The target was the plasmid maintenance system killer protein from Pseudomonadota, or possibly one domain of it. Its binding site was a largely helical surface, with hydrophobic side chains bordered by charged residues and loops.

Target sequence: MILSFRHKGLEAFYRTGSMRGIQAAQAGKLKRILGLLDVAQTPQDMNIPAFKLHPLKGDLAGHWSVWVNGNWRVTFRFVEAGVELVNYQDYH

The starting design, a minibinder of 89 residues: SAVEQLLKAATSEKTKEVIKQFLAELESGKIPVNPPSILLGRAVNRLRGVAKEEGEVQVRFRVRAGDIEVVLKMKVPKDVAPAVQKLSQ

Predicted complex (target, then binder):
Amino acid sequence: MILSFRHKGLEAFYRTGSMRGIQAAQAGKLKRILGLLDVAQTPQDMNIPAFKLHPLKGDLAGHWSVWVNGNWRVTFRFVEAGVELVNYQDYH
Amino acid sequence: SAVEQLLKAATSEKTKEVIKQFLAELESGKIPVNPPSILLGRAVNRLRGVAKEEGEVQVRFRVRAGDIEVVLKMKVPKDVAPAVQKLSQ
């Protein structure tokens, strides 16, 4: 269950379907990622080949990354109650 | 609805209470209803850890754009596990 977002445009897309804060070409992939995040109970539930799941390091230790398209990633952290701090960034 | 069927299947008062709260949140618009195939999974995820005795069920999700089908093993209260399995076809 998604508890919080760091990215307001992604949150608006999740809640209303508004594409104003995301890249429209990525909408389909983002729906798939967010839909699975809603039901995921562990990071391993996100381990789908197309998502290229991997853990992050350094300041984001404990966070995970899934691949959207190109250099774009969705990142998140699992806690006992669900998934928090869902973010959406261009990583280059 | 699938969530109302879960409420009817529940026998534990704690499990019923959680499902009733989920239904109230759904009716108030607090829970996203899209995609509809995920709504059952959201309800099931709310029930995680509610009961001491749990069953394991396989829930099938159809994730839009490219028709990716994902099967997750989810733990649910044992009293609702058969209903969840039936509804997740």

At the start, the binder's third helix set Ile38 against the target's Gly35, while its Arg42 formed a salt bridge with the target's Asp38. From the binder's first and second strands, Phe61, Leu72 and Met74 converged on the target's Val39. All structures and binding effects here are model predictions, and experiments might show something different.

## Round 1: Leu72 to Gln

Following the mutation of leucine 72 to glutamine, the binder was predicted to bind less tightly than the starting design. Leu72, in the second strand, had rested against the target's Leu36, Val39 and Asp45. The variant could not be placed reliably on the target, perhaps because a polar amide suited that mostly hydrophobic patch poorly.

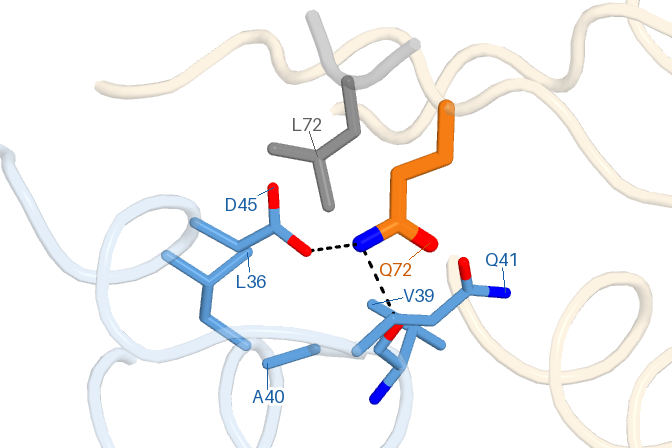
Leucine 72 to glutamine, with the old side chain gray, the new one orange, and the target's Leu36, Val39, Ala40, Gln41 and Asp45 blue. Only one of the repeated predictions is pictured each time, with dashes for its possible hydrogen bonds; the text counts only contacts that most of the models share.

## Round 2: Asp67 to Glu

Changing aspartate 67 to glutamate left the binder's predicted hold tighter, and this variant became the running best. The mutation lengthened a loop side chain by one methylene group and kept its negative charge. Neither residue touched the target consistently at this stage, so the contacts did not explain the gain.

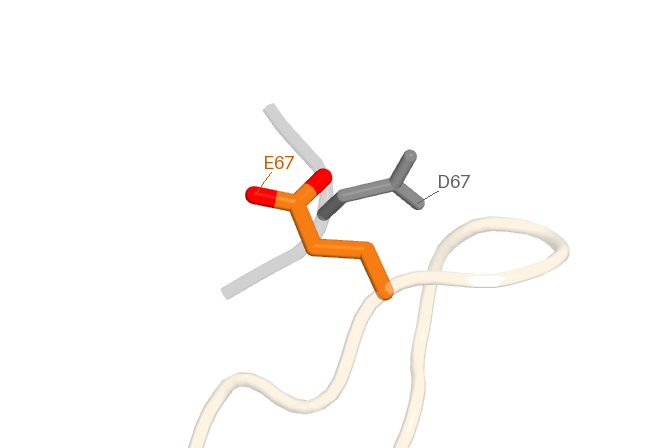
Aspartate 67 to glutamate, with the old binder laid onto the new pose and no target residue near enough to draw.

## Round 3: Leu72 to Ile

Leucine 72 to isoleucine was a heavy loser for predicted binding. In the running best, leucine lay against the target's Val39 and Asp45, whereas the variant had no dependable binding pose. Isoleucine is just as hydrophobic but branches closer to the backbone, which suggested that shape and reach mattered here too.

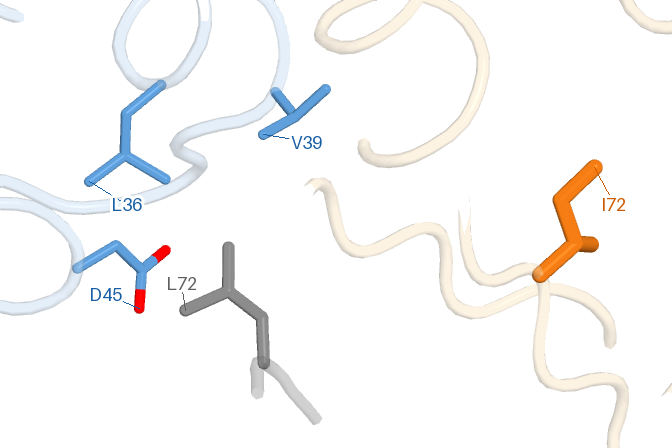
Leucine 72 to isoleucine, overlaid on the earlier pose beside the target's Leu36, Val39 and Asp45.

## Round 4: Leu72 to Asn

With leucine 72 changed to asparagine, the binder was expected to bind less tightly than the running best. Its position on the target became uncertain. Short, polar asparagine was probably a poor substitute for leucine's hydrocarbon surface against the target's Val39.

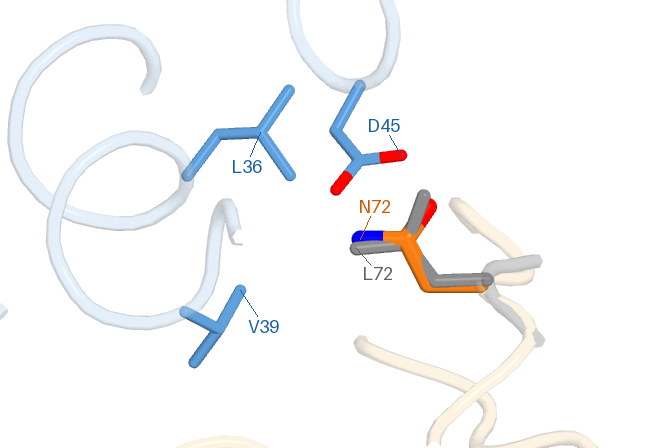
Leucine 72 to asparagine, overlaid on the earlier pose beside the target's Leu36, Val39 and Asp45.

## Round 5: Met74 to Lys

Mutating methionine 74 to lysine left the modelled hold far looser. This second-strand methionine had only grazed the target's Val39 and Gln41, yet with lysine no reliable complex emerged. The cost of bringing a charge close to Val39 may have been responsible.

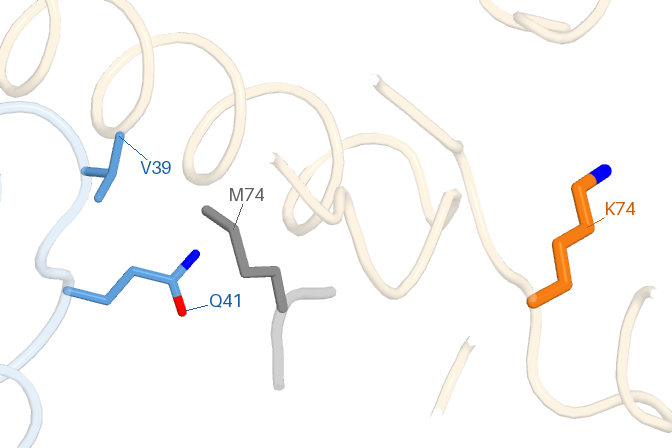
Methionine 74 to lysine, overlaid on the earlier pose near the target's Val39 and Gln41.

## Round 6: Ile38 to Lys

Isoleucine 38 to lysine lost by a wide margin in predicted binding. From the third helix, isoleucine had covered the target's Gly35 and Val39, while the variant's placement was doubtful. Glycine leaves an open spot on a helix surface, and a nonpolar side chain plausibly filled it better than a charged one.

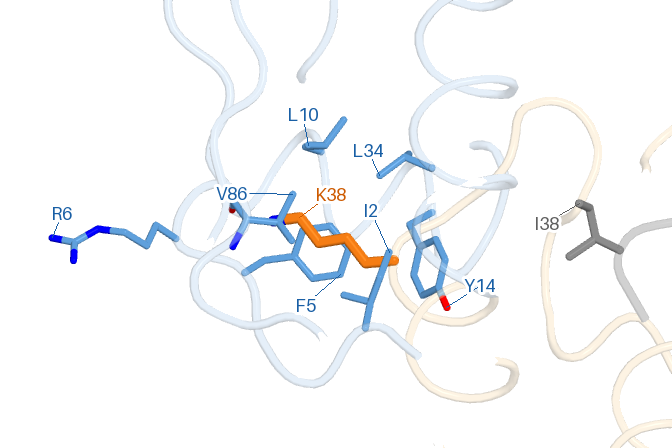
Isoleucine 38 to lysine, overlaid on the earlier pose, with target residues including Phe5, Leu10, Tyr14 and Leu34.

## Round 7: Gly41 to Met

After glycine 41 was mutated to methionine, the binder was predicted to bind less tightly. This third-helix glycine had just brushed the target's Val39, and the variant gave no trustworthy pose. There may have been too little room for a long side chain.

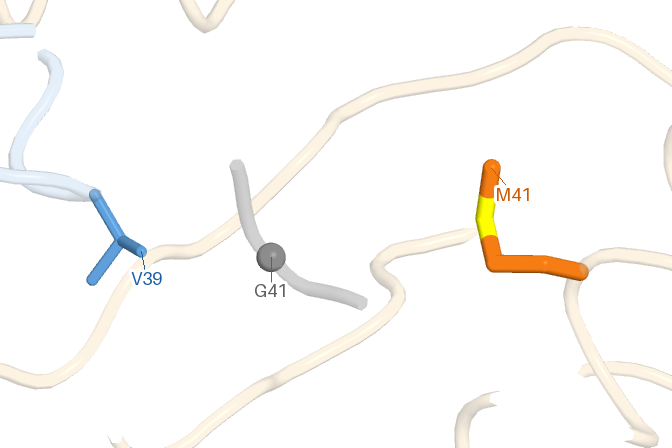
Glycine 41 to methionine, overlaid on the earlier pose next to the target's Val39.

## Round 8: Leu72 to Arg

Leucine 72 to arginine loosened the computed hold relative to the running best. Leucine's packing against the target's Val39 and Asp45 gave way to an unsettled binding mode. Arginine could in principle pair with Asp45, but crowding its charged group against nonpolar residues probably cost more than such a pair could return.

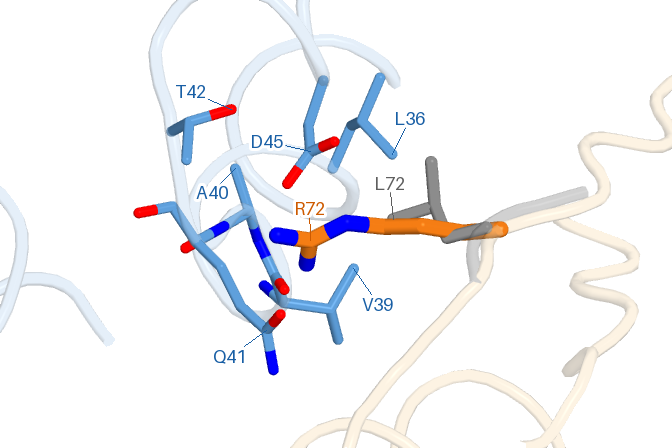
Leucine 72 to arginine, overlaid on the earlier pose, with target residues including Leu36, Val39 and Asp45.

## Round 9: Leu72 to Lys

Leucine 72 to lysine counted as a large loss for predicted binding. Where leucine had met the target's Val39 and Asp45, lysine's contacts could not be assigned with confidence. As with arginine, the nearby aspartate apparently did not make this a good home for a positive charge.

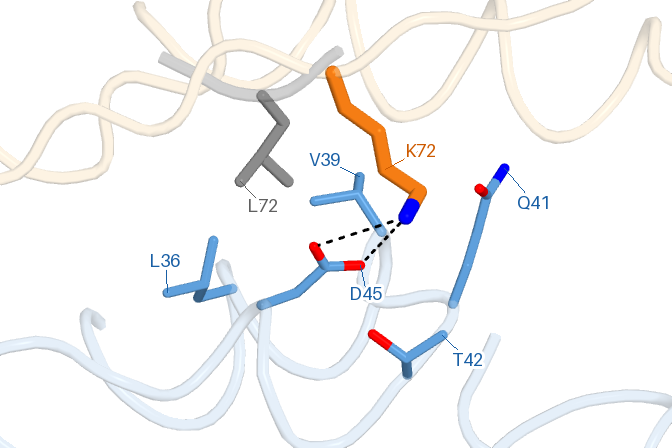
Leucine 72 to lysine among the target's Leu36, Val39, Gln41, Thr42 and Asp45.

## Round 10: Leu72 to Met

Following the change of leucine 72 to methionine, the binder was predicted to bind far more tightly, and it became the running best, with Glu67 retained. Methionine kept the contacts with the target's Val39 and Asp45 and also reached Leu36 and Ala40. Its flexible, unbranched, nonpolar chain seemed to fit the patch in a way that the branched, polar and charged alternatives had not.

Elsewhere, the binder's Lys52 gained a salt bridge to the target's Glu80. The binder's Val63 traded the target's Arg32 for Leu36, and the binder's Ile68 settled against Arg32, so some of the benefit may have come from a better seating of the whole interface.

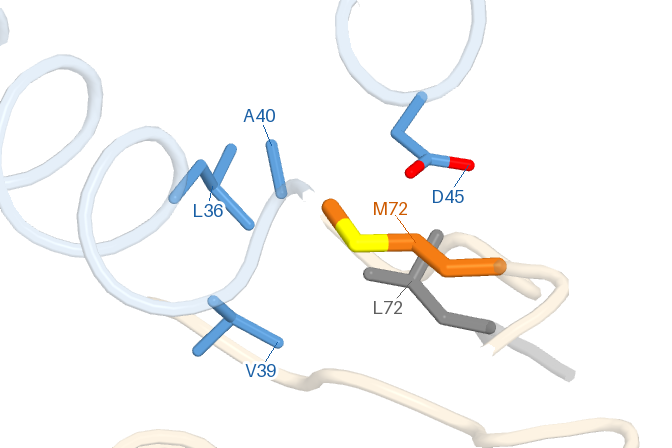
Leucine 72 to methionine among the target's Leu36, Val39, Ala40 and Asp45.

## Round 11: Arg42 to Lys

Arginine 42 to lysine left the predicted hold much looser than that of the running best. In the third helix, either residue lay against the target's Asp38 and formed a salt bridge with it. However, the binder's Lys52 and Glu67 lost their bridges to the target's Glu80 and Arg32, respectively, even as the binder's Phe61 and Val63 picked up some packing. Arginine's broader, longer side chain may have held the binder in an orientation that charge alone could not maintain.

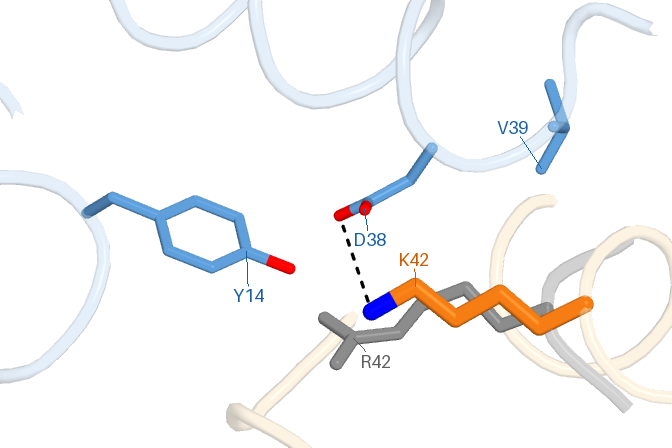
Arginine 42 to lysine beside the target's Tyr14, Asp38 and Val39.

## Round 12: Met74 to Ala

Methionine 74 to alanine was a major setback for modelled binding. Methionine now leaned on the target's Val39 and Gln41, whereas alanine made no lasting contact. The binder also lost Asn45's hydrogen bond to the Val39 backbone, Phe61's packing against Val39, and Ile68's contact with the target's Leu36. Met74 therefore appeared to support its neighbours as well as touch the target.

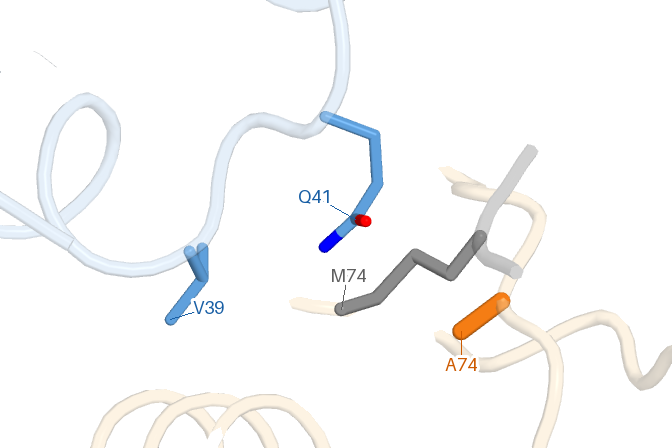
Methionine 74 to alanine beside the target's Val39 and Gln41.

## Round 13: Ile38 to Gln

With isoleucine 38 changed to glutamine, the binder was expected to bind far less tightly. Glutamine did not sustain the packing against the target's Gly35 and Val39, and the binder's Ile68 left the target's Leu36. The binder's Pro35 moved onto Gly35 and its Asn34 hydrogen-bonded to the backbone of the target's Phe13, evidently without compensating. Together with the lysine result, this pointed to a need for nonpolar bulk at position 38.

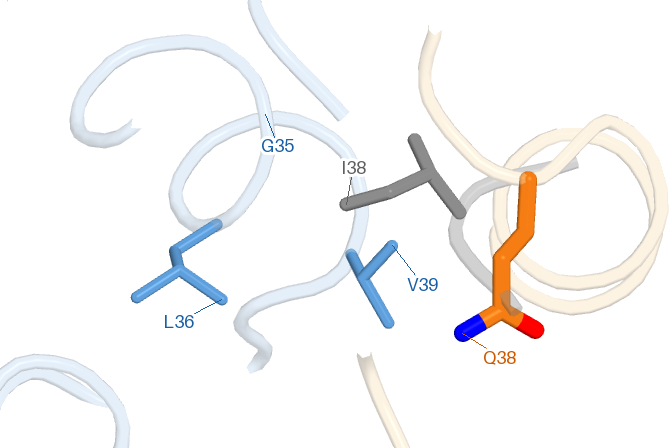
Isoleucine 38 to glutamine near the target's Gly35, Leu36 and Val39.

## Round 14: Gly66 to Tyr

Mutating glycine 66 to tyrosine made the computed hold far looser. This loop glycine had skimmed the target's Arg32, while tyrosine pressed against Arg32, Ala50 and Phe51. In exchange, the binder lost Lys52's bridge to the target's Glu80, along with the packing of Val63 and Glu67 against the target's Leu36 and Arg32, respectively. The ring may have displaced the binder, or the loop may have needed glycine's backbone freedom.

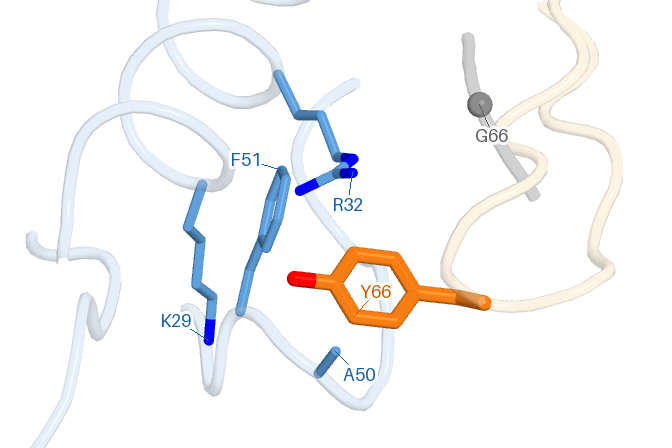
Glycine 66 to tyrosine, with the old binder laid onto the new pose by the target's Lys29, Arg32, Ala50 and Phe51.

## Round 15: Lys73 to Phe

Lysine 73 to phenylalanine was about neutral for predicted binding and was not carried forward. Both residues made only glancing contact with the target's Gln41 and Asp45. Side chains alternate sides along a strand, so this one probably pointed away from the face bearing the binder's Met72 and Met74.

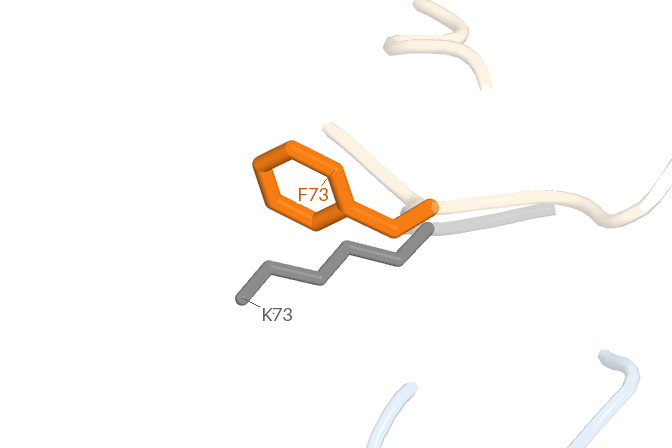
Lysine 73 to phenylalanine, with no target residue near enough to draw.

## Round 16: Pro35 to Ser

After proline 35 was mutated to serine, the binder was predicted to bind more tightly, and Ser35 joined Glu67 and Met72 in the running best. Neither proline nor serine engaged the target steadily from this loop, so the contacts offered no explanation. Removing proline's ring may have let the backbone relax just before the third helix.

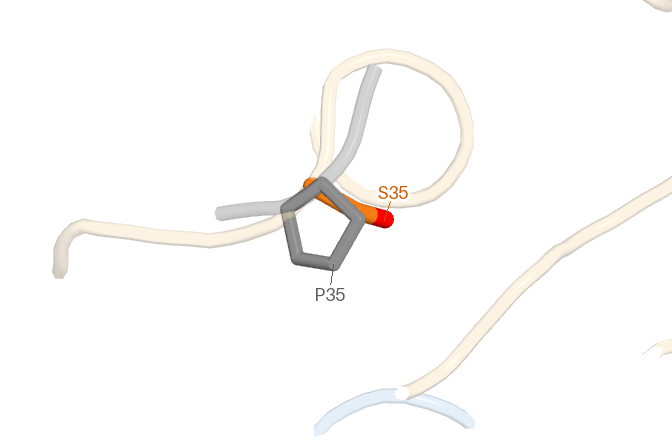
Proline 35 to serine, with no target residue near enough to draw.

## Round 17: Phe61 to Leu

Phenylalanine 61 to leucine left the modelled hold looser than that of the new running best. The first-strand ring had sat against the target's Val39, which leucine scarcely reached. Although the binder's Arg48 gained packing against the target's Gln41, the smaller side chain probably left Val39 less well covered.

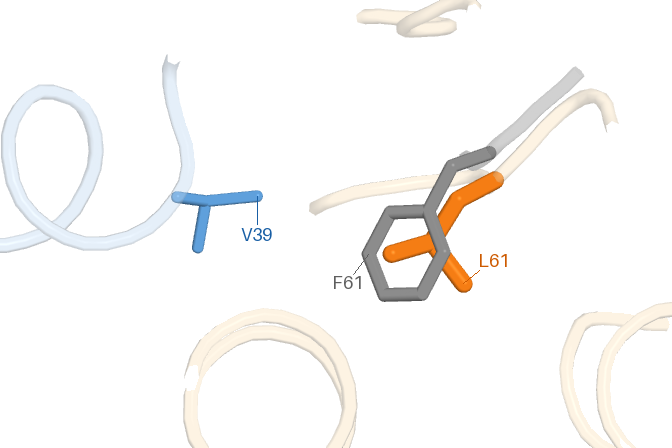
Phenylalanine 61 to leucine next to the target's Val39.

## Round 18: Arg48 to Leu

Arginine 48 to leucine lost heavily in predicted binding. From the third helix, arginine had hydrogen-bonded to the backbone of the target's Glu80, whereas leucine merely brushed Gln41. The binder's Lys52 also lost its bridge to Glu80, and its Ala65 came away from the target's Arg32 and Leu36. The binder's Val63 and Arg64 met Arg32 instead, the latter bringing like charges together. Arg48 thus seemed to anchor an edge of the interface.

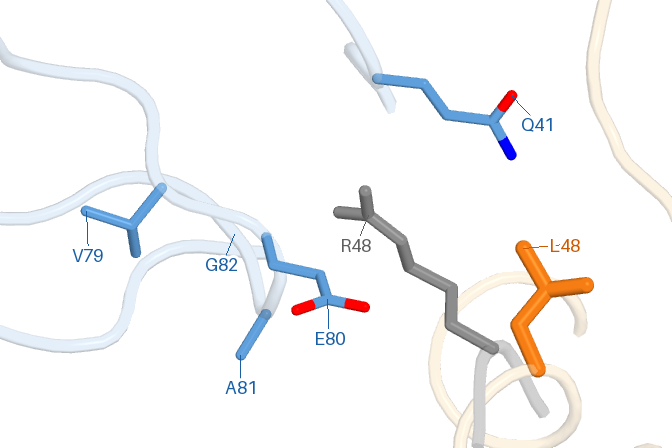
Arginine 48 to leucine near the target's Gln41, Val79, Glu80, Ala81 and Gly82.

## Round 19: Met74 to Ala

Following the change of methionine 74 to alanine, this time in the design carrying Ser35, the binder was predicted to bind far less tightly. Packing against the target's Val39 and Gln41 dwindled to a faint touch on Gln41. The binder's Phe61 again lost Val39, and its Lys75 lost a backbone hydrogen bond to Gln41, strengthening the inference that methionine's bulk steadied the surrounding contacts.

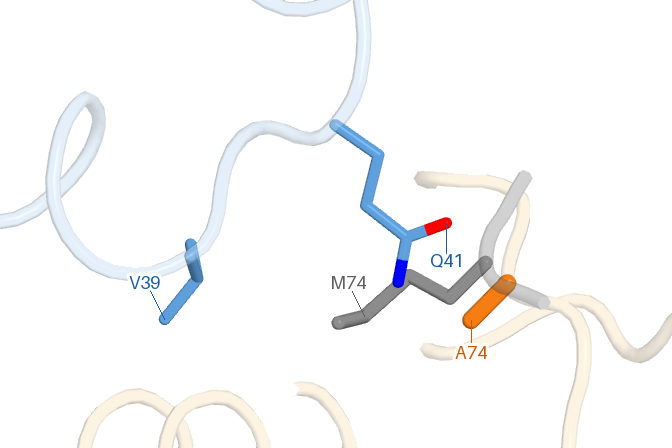
Methionine 74 to alanine near the target's Val39 and Gln41.

## What the predictions favored

The best design overall came from round 16 and carried aspartate 67 to glutamate, leucine 72 to methionine and proline 35 to serine. It was predicted to bind far more tightly than the starting design, with a confidently modelled interface.

Final sequence: SAVEQLLKAATSEKTKEVIKQFLAELESGKIPVNSPSILLGRAVNRLRGVAKEEGEVQVRFRVRAGEIEVVMKMKVPKDVAPAVQKLSQ

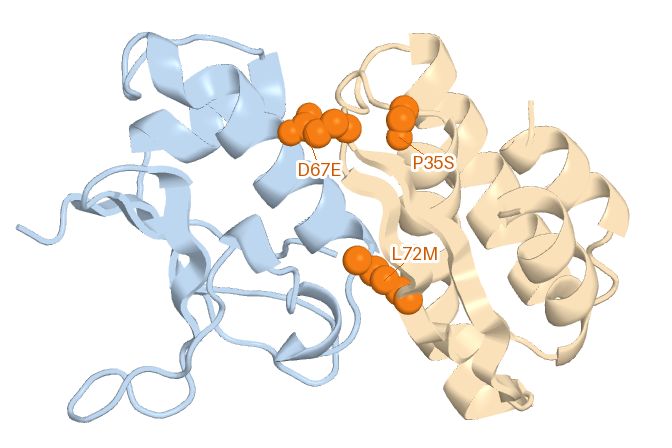
The final complex, with the target pale blue, the binder pale orange, and the side chains that differ from the start as orange spheres.

Above all, the predictions favored close nonpolar coverage of the target's Gly35, Leu36, Val39 and Ala40. On the binder, that meant flexible methionines at 72 and 74, isoleucine at 38 and an aromatic ring at 61. The binder's Val63, Ala65, Ile68 and Val70 extended this surface across the target's Arg32, Leu36, Ile48 and Phe51, although no mutation tested them.

Around that core, the predictions favored long charged side chains: the binder's Arg42 against the target's Asp38 and Tyr14, and its Arg48 reaching the backbone of the target's Glu80. Salt bridges from the binder's Lys52 to Glu80 and from its Glu67 to the target's Arg32 added to the rim. Serine was preferred to proline at binder position 35 without any steady contact, while position 73 tolerated either residue tried.

The changes to avoid, by these predictions, were polar or charged residues at binder positions 38 and 72, isoleucine at 72, lysine or alanine at 74, a smaller side chain at 61, and bulk in place of Gly41 or Gly66. Both rim arginines were best left in place, since even lysine at 42 was predicted to weaken binding greatly.